A glutamate stands out at this site, exposed on a helix where a loop of the starting nanobody gathers around it. It belongs to our target, a phosphotyrosine protein phosphatase I domain-containing protein from a Cytophagaceae bacterium.

Target sequence: MKKNILIVCDNNTLYSKLAEAYFKKYAGHWKNIFSAGINIDSVLVSETLKVILAEDNLESTIDYTLKSVKEYNLNSFDYIIALTEQSFNDLKKELPEDRIILVNIETIRGQKMNSLESINDKIKLELFEFVKKGPIKRWLELN

Starting nanobody: EVQLVESGGGLVQAGGSLRLSCVASGITISGNAMAWYRQPPGNERDWVATIYRSRTGYADSVKGRFTVSRDNAKNTLYLQMNSLEPEDTATYYCWDQFNQIWGQGTLVTVSS

Modelled complex:
């Protein structure tokens, strides 16, 4: 049975779309992968997104249209992944905390990320582990 | 303190060339995506070019005429602009995607 997975960040302009592309590469045959932002008003998809994805030949794997969480029935997803503490906290207003998996891209072991490359590497690593082992045990241990 | 300082703008005749520079301080640009934007007089800022690692991307209006590059040892981003047209007249800005900061801009004026 194909699982539905929603990846959420603050505004869906860059990082949640990167995560969507990478997850589709790792698991797109077996999972339905979507991304969205909490607030997409007055923002645009980052022009940098396509250039970053071209490094991995993934620029054709996603829709370059912004999506809001309001466009979805959040209860229809098997997994909801929040990439920031802000998006996690905003999602808690709509869903019980145990329905949301936090993969915080803004820090590693309590220290602030220092580059886009480091964030991108963490996204790839966490999504690869999700595909390989599933989210329950690993993400409960991290959270 | 992260700063981006553009230079190299000026007045040039149509068909001419200019090279813009953007010197970054307070950060290392090699791990980041760096971009050029431009704001024509009386208009919004438009994307021009982005460089990330080994990949570059360009707006259709500048493809084949403009080249973005960087020198990581000098922490400097470049924009080589060839075959300039009057429509390229704008203030050109350097953008750091990760830190989300702009430079102050450098004016390019292309006369016919």
């Amino acid at each position: 049975m194909k699982k539905n997975i929603l990846i959420v960040c603050d505004n869906n302009t860059l990082y949640s779309k990167l995560a969507e592309a990478y997850f589709k590469k790792y698991a797109g045959h077996w999972k339905n992968i979507f991304s969205a932002g909490i607030n997409i008003d007055s923002v645009l998809v980052s022009e940098t997104l396509k250039v970053i994805l071209a490094e991995d030949n993934l620029e054709s794997t996603i829709d370059y249209t912004l999506k809001s969480v309001k466009e979805y029935n959040l209860n229809s997803f098997d997994y909801i992944i929040a990439l920031t503490e802000q998006s996690f906290n905003d999602l808690k207003k709509e869903l019980p905390e145990d329905r949301i998996i936090l993969v915080n891209i803004e820090t590693i072991r309590g220290q602030k990320m220092n580059s886009l490359e480091s964030i991108n590497d963490k996204i790839k690593l966490e999504l690869f582990e999700f595909v390989k082992k599933g989210p329950i045990k690993r993400w409960l241990e991290l959270n | 303190e992260v700063q981006l300082v553009e230079s190299g703008g000026g007045l040039v005749q149509a068909g001419g060339s200019l090279r813009l520079s953007c010197v970054a301080s307070g950060i290392t640009i090699s791990g980041n995506a760096m971009a050029w934007y431009r704001q024509p007089p009386g208009n919004e800022r438009d994307w021009v070019a982005t460089i990330y690692r080994s990949r570059t991307g360009y707006a259709d209006s500048v493809k084949g005429r403009f080249t973005v590059s960087r020198d990581n040892a000098k922490n400097t981003l470049y924009l080589q602009m060839n075959s300039l047209e009057p429509e390229d007249t704008a203030t050109y800005y350097c953008w750091d995607q990760f830190n989300q900061i702009w430079g102050q801009g450098t004016l390019v004026t292309v006369s016919s």

We number each chain sequentially, without an antibody numbering scheme. That glutamate is target E55, met by binder R53, S54 and R55 in CDR2. CDR1 and CDR3 approach the target's stretch from N114 to I119. Every structure here is computed, and every verdict on binding comes from a prediction about the interface, never a measurement. Each mutant is made from, and compared with, the incumbent, our best design so far.

## Mutant 1

F98→L, in CDR3, leaves predicted affinity about the same. Leucine keeps phenylalanine's contacts with target N114, S115 and I119 but loses L116, while binder Q100 gains a hydrogen bond to target T13. An aromatic ring seems dispensable here. The starting design stays.

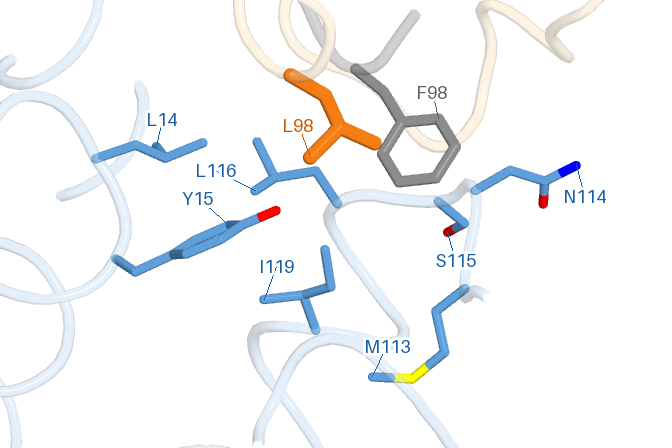
F98→L near target N114, S115 and I119, with the old side chain gray, the new one orange and target residues blue. Here and below, any dashes link polar atoms that lie close in one sampled model; the text follows the consensus of the predictions, so the two can differ.

## Mutant 2

Y52→E, in CDR2, ranks far lower. The tyrosine lies against target I52 and L116, whereas the mutant cannot be placed reliably. Putting a carboxylate on that hydrophobic patch, near target E55 and E117, is probably costly.

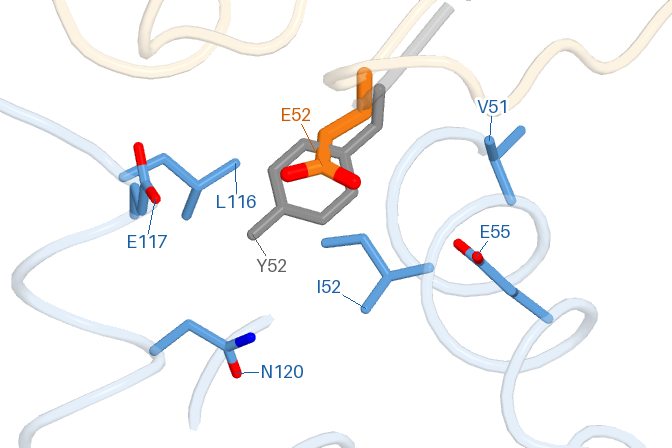
Y52→E among target I52, E55, L116 and E117.

## Mutant 3

With G31→S in CDR1 and Y52→G, the nanobody is predicted to bind more weakly. Serine meets target S115, and the backbone hydrogen bond moves from target E117 to L116. Glycine leaves target I52 and L116 without the ring, and binder S54 and R55 lose hydrogen bonds. The missing ring is a plausible cause, though untested alone.

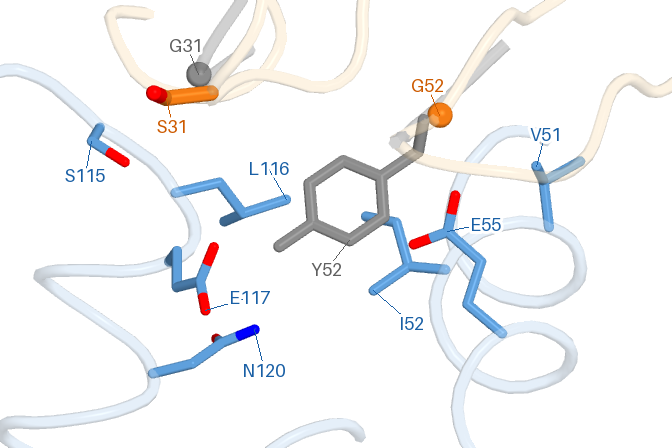
Y52→G and G31→S with target I52, E55, S115 and L116.

## Mutant 4

Q97→M and F98→L, both in CDR3, raise predicted affinity. Glutamine touched target L14 and T48 and hydrogen-bonded to S46. Methionine gives up that bond but also reaches target V45, L49 and I52, a hydrophobic pocket suited to a flexible, nonpolar chain. Binder L98 picks up target Y15, and binder Y37 and W95 join the interface. Since F98→L alone was neutral, methionine probably drives the gain. This pair becomes the incumbent.

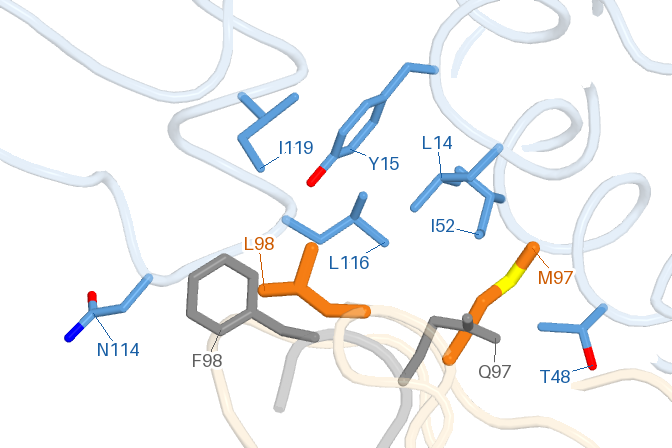
Q97→M and F98→L beside target L14, Y15, T48 and I52.

## Mutant 5

S54→R makes no appreciable difference to the ranking. Serine's hydrogen bonds to target E55 give way to a salt bridge, apparently an even trade. We keep serine.

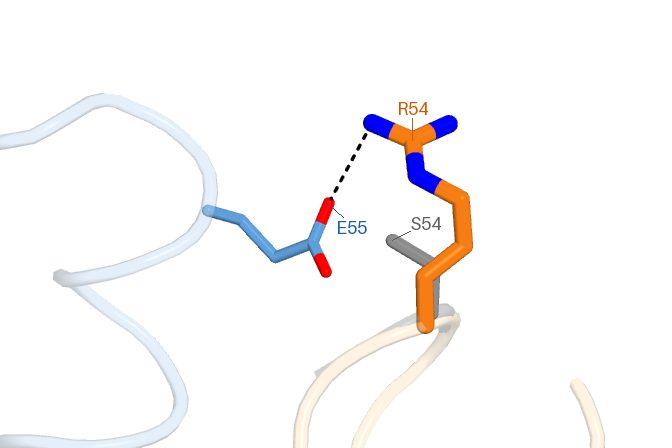
S54→R next to target E55.

## Mutant 6

Combine Y52→F with R55→G, and the design is much less likely to bind, by the model. Tyrosine contacted target I52, E55, L116 and E117, and arginine hydrogen-bonded to the backbone of target A54. With no dependable structure for the mutant, we cannot separate the lost hydroxyl from the lost arginine or glycine's added flexibility.

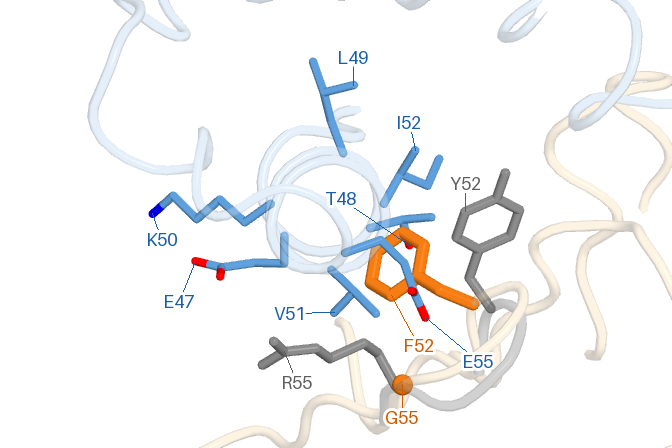
Y52→F and R55→G laid onto the earlier design's pose, near target V51, I52 and E55.

## Mutant 7

R55→I is expected to bind about as well as the incumbent. Isoleucine rests against target V51 and E55, giving up the bond to A54's backbone, and binder S54 loses its hydrogen bond to E55. Nonpolar contact may compensate, so the positive charge looks optional. Arginine stays.

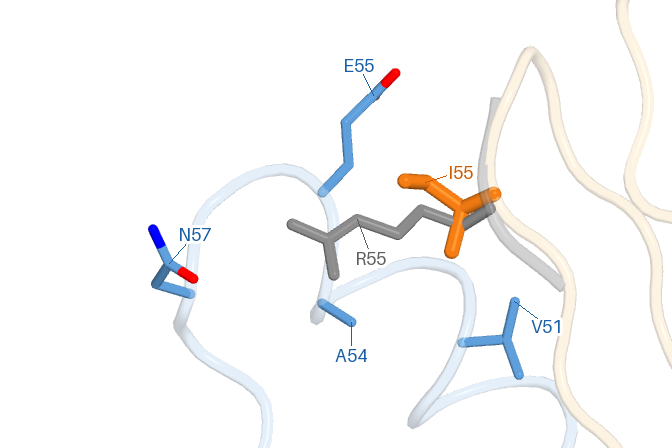
R55→I alongside target V51, A54 and E55.

## Mutant 8

Predicted affinity falls sharply with R55→H and G57→I, both in CDR2. Histidine trades the bond to target A54 for one to E55. Isoleucine presses against target E47 and V51, where glycine only grazed V51. Binder Y52 loses target E117, and binder S54 its bond to E55. The contacts don't explain so large a drop, though bulk at binder position 57 might strain the loop.

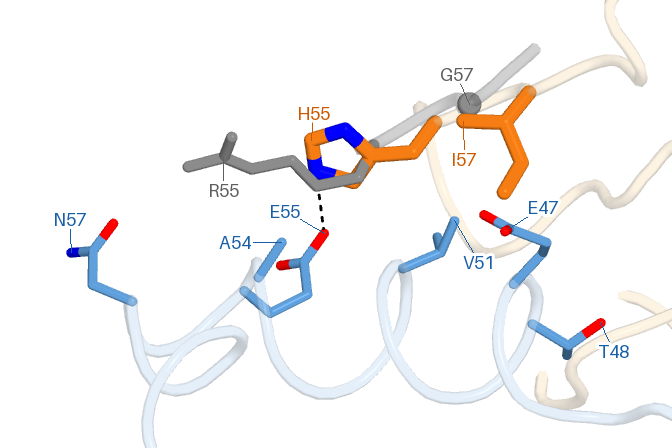
R55→H and G57→I facing target E47, V51, A54 and E55.

## Mutant 9

G31→N, Y52→I and L98→A together rank far below the incumbent. The original residues supplied backbone bonds to target L116 and E117, a ring over I52, and contact with Y15 and I119, respectively. No trustworthy pose emerges, so we cannot assign the loss to any one mutation.

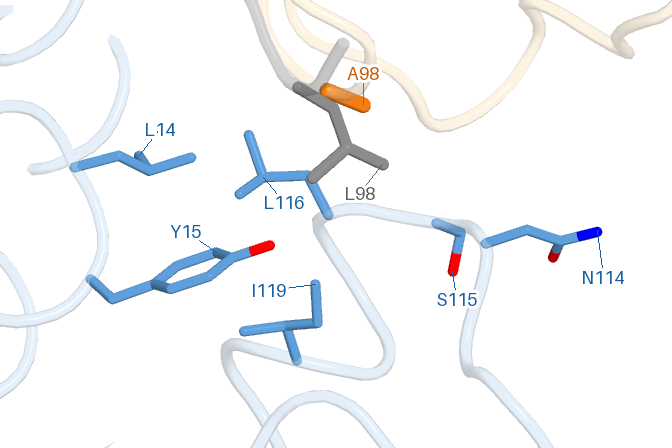
L98→A laid onto the earlier design's pose, near target Y15, N114 and I119.

## Mutant 10

R53→S leaves the predicted strength of binding essentially unchanged. Arginine's salt bridge to target E117 disappears, and serine hydrogen-bonds to target E55. The bridge may be worth little because water competes for both charges. The incumbent holds.

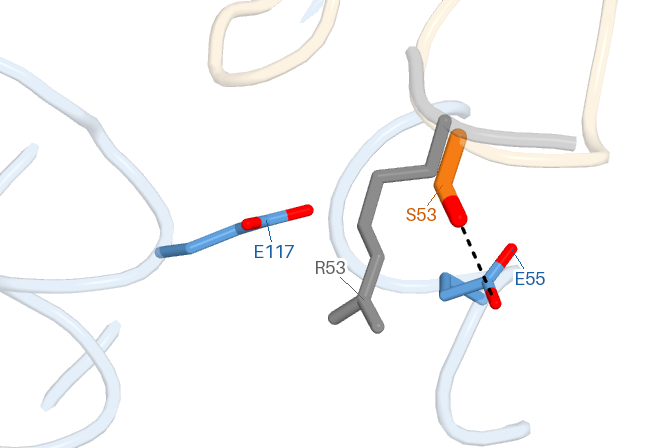
R53→S with target E55 and E117.

## Mutant 11

G31→S with L98→A is expected to be a weaker binder. Serine preserves the backbone bonds to target L116 and E117. Alanine touches target L116 and makes a backbone bond to Y15, but gives up leucine's packing against Y15, N114, S115 and I119. That lost packing is the likelier cause.

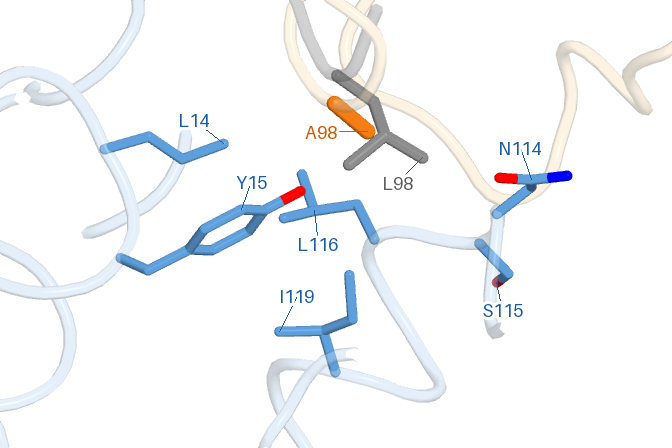
L98→A amid target Y15, N114, S115, L116 and I119.

## Mutant 12

N32→Y, S54→R and R55→E give a much lower predicted affinity. The original residues hydrogen-bonded to target L116, E55 and A54, respectively; the mutant's placement is uncertain. S54→R was tolerated alone, which casts suspicion on the bulky tyrosine in CDR1 or on repulsion between the new glutamate and target E55.

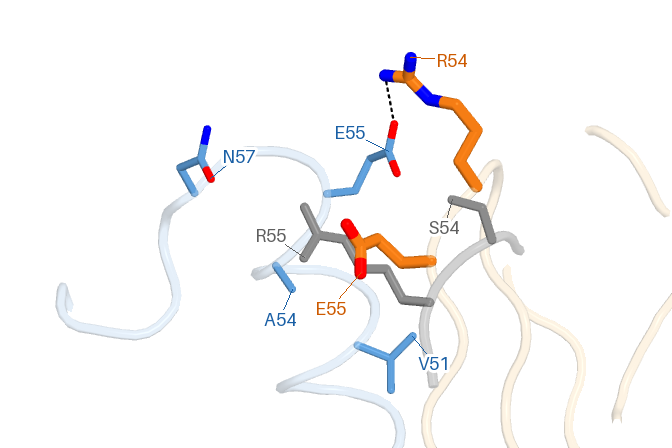
R55→E and S54→R close to target A54 and E55.

## Mutant 13

A35→V, in CDR1, is predicted to bind more tightly. Alanine scarcely reaches target T48, while valine sits against it, probably filling a small gap. Binder W95 shifts from target T48 to V43, and binder R55 gains a salt bridge to target E55 as binder S54 loses its bond there. We carry valine forward.

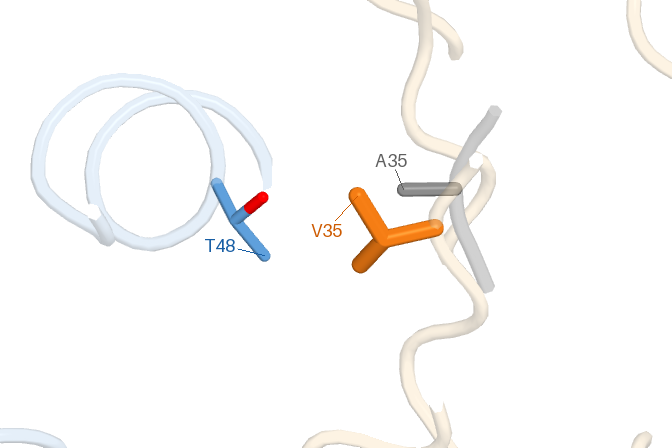
A35→V opposite target T48.

## Mutant 14

The ranking drops steeply with V35→A, W95→Y and L98→N. Alanine retreats from target T48, and tyrosine, in CDR3, keeps target V45 but loses V43. Asparagine hydrogen-bonds to target Y15 and N114 while losing S115 and I119. The new polar bonds apparently cannot repay the nonpolar contact removed.

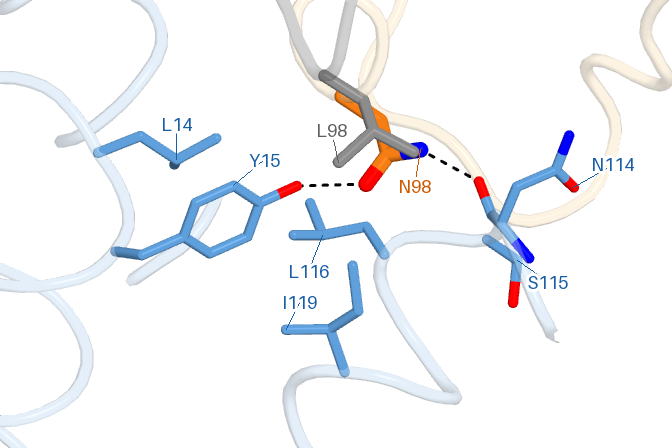
L98→N near target Y15, N114 and I119.

## Mutant 15

T50→F and Y52→M, in CDR2, make binding far less likely, by the model. Threonine fitted against target T48 and V51 and hydrogen-bonded to T48. The mutant has no credible pose. Phenylalanine may crowd the helix, and methionine may cover target I52 and L116 less well than tyrosine.

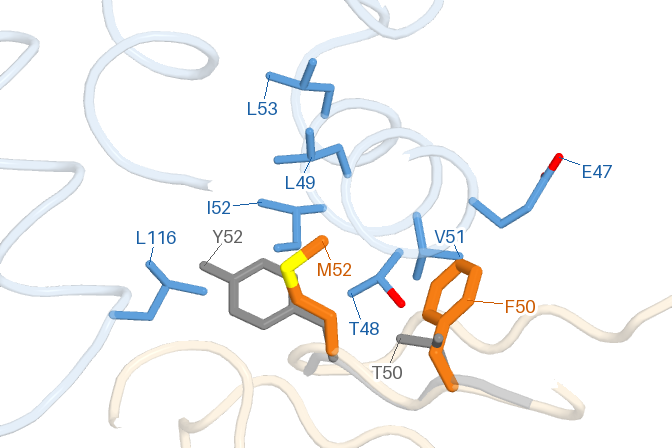
T50→F and Y52→M laid onto the earlier design's pose, by target T48, V51, I52 and L116.

## Mutant 16

G31→S, N32→D and G57→A rank higher. Serine adds contact with target S115 and keeps the backbone bond to L116, though not to E117. Aspartate loses asparagine's bond to target L116, and alanine, like glycine, only brushes target V51. Binder R53 turns from target E117 to a salt bridge with E55, and binder L98 exchanges target Y15 for L116. These contacts offer no clear explanation, and all three mutations enter the incumbent together.

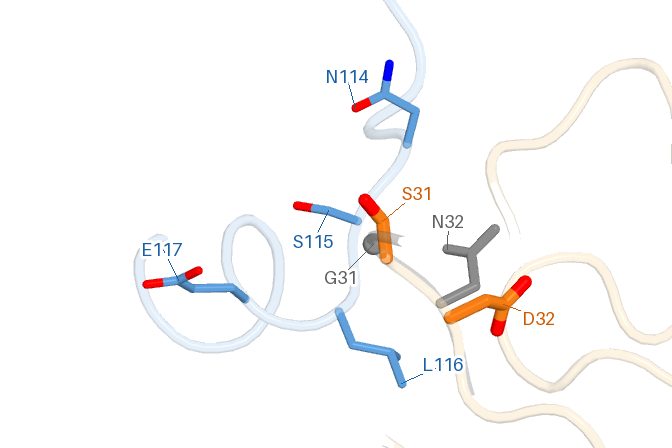
G31→S and N32→D beside target S115, L116 and E117.

## Mutant 17

For S31→T with L98→F, predicted affinity is lower. Threonine moves from target S115 and L116 to E117 and S118. Phenylalanine leaves target N114, S115 and L116 for a broader patch including Y15, L18, I52 and I123. Meanwhile, binder W95 loses target V43, and binder Q100 its bond to target T13. The two residues were interchangeable at position 98 earlier, so threonine or the changed surroundings may be responsible.

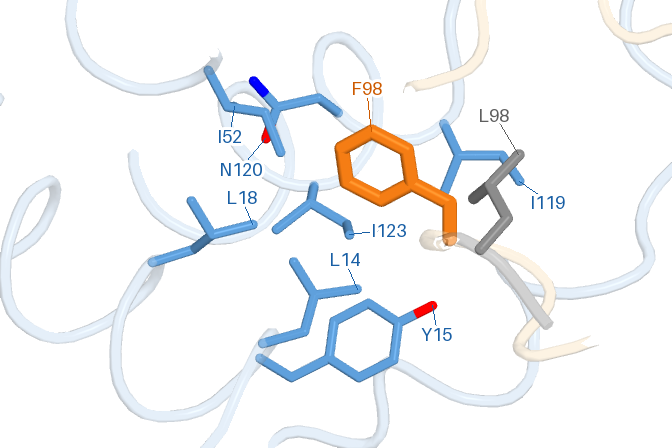
L98→F among target Y15, L18, I52, I119 and I123.

## Mutant 18

T50→V, W95→T and N99→L are expected to make a much weaker binder. Valine keeps threonine's packing but cannot hydrogen-bond to target T48. The small threonine at 95 abandons target V43 and V45, and position 99 remains marginal, near target K112. Binder M97 also loses target L14 and V45, and binder Y37 its bond to target L44. Removing tryptophan may loosen this whole region, though no mutant isolates it.

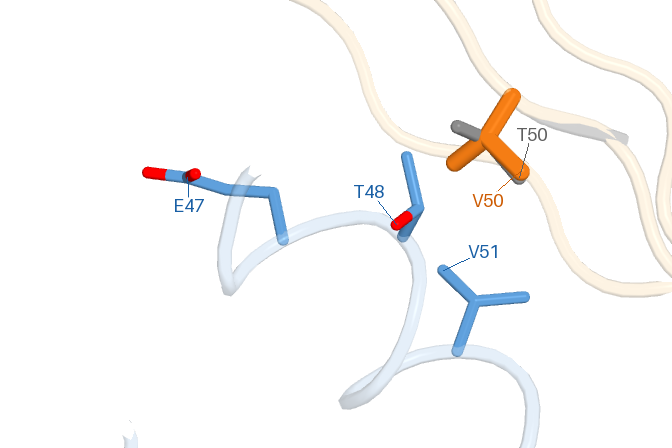
T50→V against target E47, T48 and V51.

## What this target wants

The best design is mutant 16, carrying G31→S, N32→D, A35→V, G57→A, Q97→M and F98→L. It ranks far above the start, with a confidently modelled interface.

Final sequence: EVQLVESGGGLVQAGGSLRLSCVASGITISSDAMVWYRQPPGNERDWVATIYRSRTAYADSVKGRFTVSRDNAKNTLYLQMNSLEPEDTATYYCWDMLNQIWGQGTLVTVSS

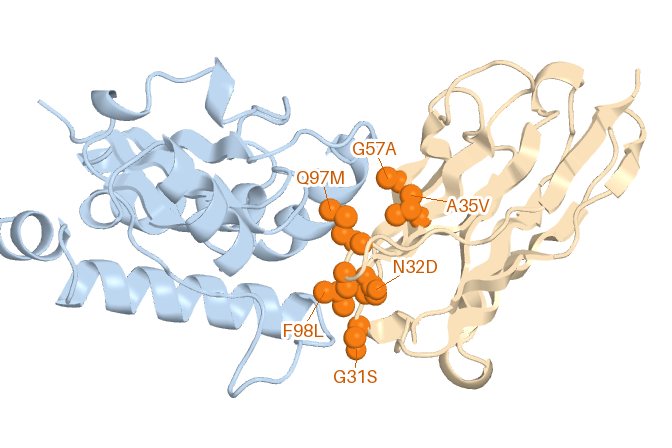
The final complex, with the target pale blue, the binder pale orange and side chains that differ from the start as orange spheres.

The predictions favor well-fitted nonpolar contact: binder M97 in the pocket of target L14, V45, L49 and I52, binder V35 against target T48, and a sizeable hydrophobic residue at 98, such as leucine, beside target N114 to L116. They favor keeping binder Y52 over target I52 and L116, since every mutant replacing it ranks lower, though only glutamate was tried alone. With evidence from combined mutations only, they also favor binder W95 on target V43 and V45, binder T50 bonded to target T48, and small residues at binder positions 31 and 57.

Around target E55, the predictions allow more freedom: binder positions 53, 54 and 55 each accept a substitution, and an added salt bridge brings no clear gain. They argue against an acid at binder position 52 and, more tentatively, against one at 55, bulk at 50 or 57, and smaller or more polar replacements at 95 and 98.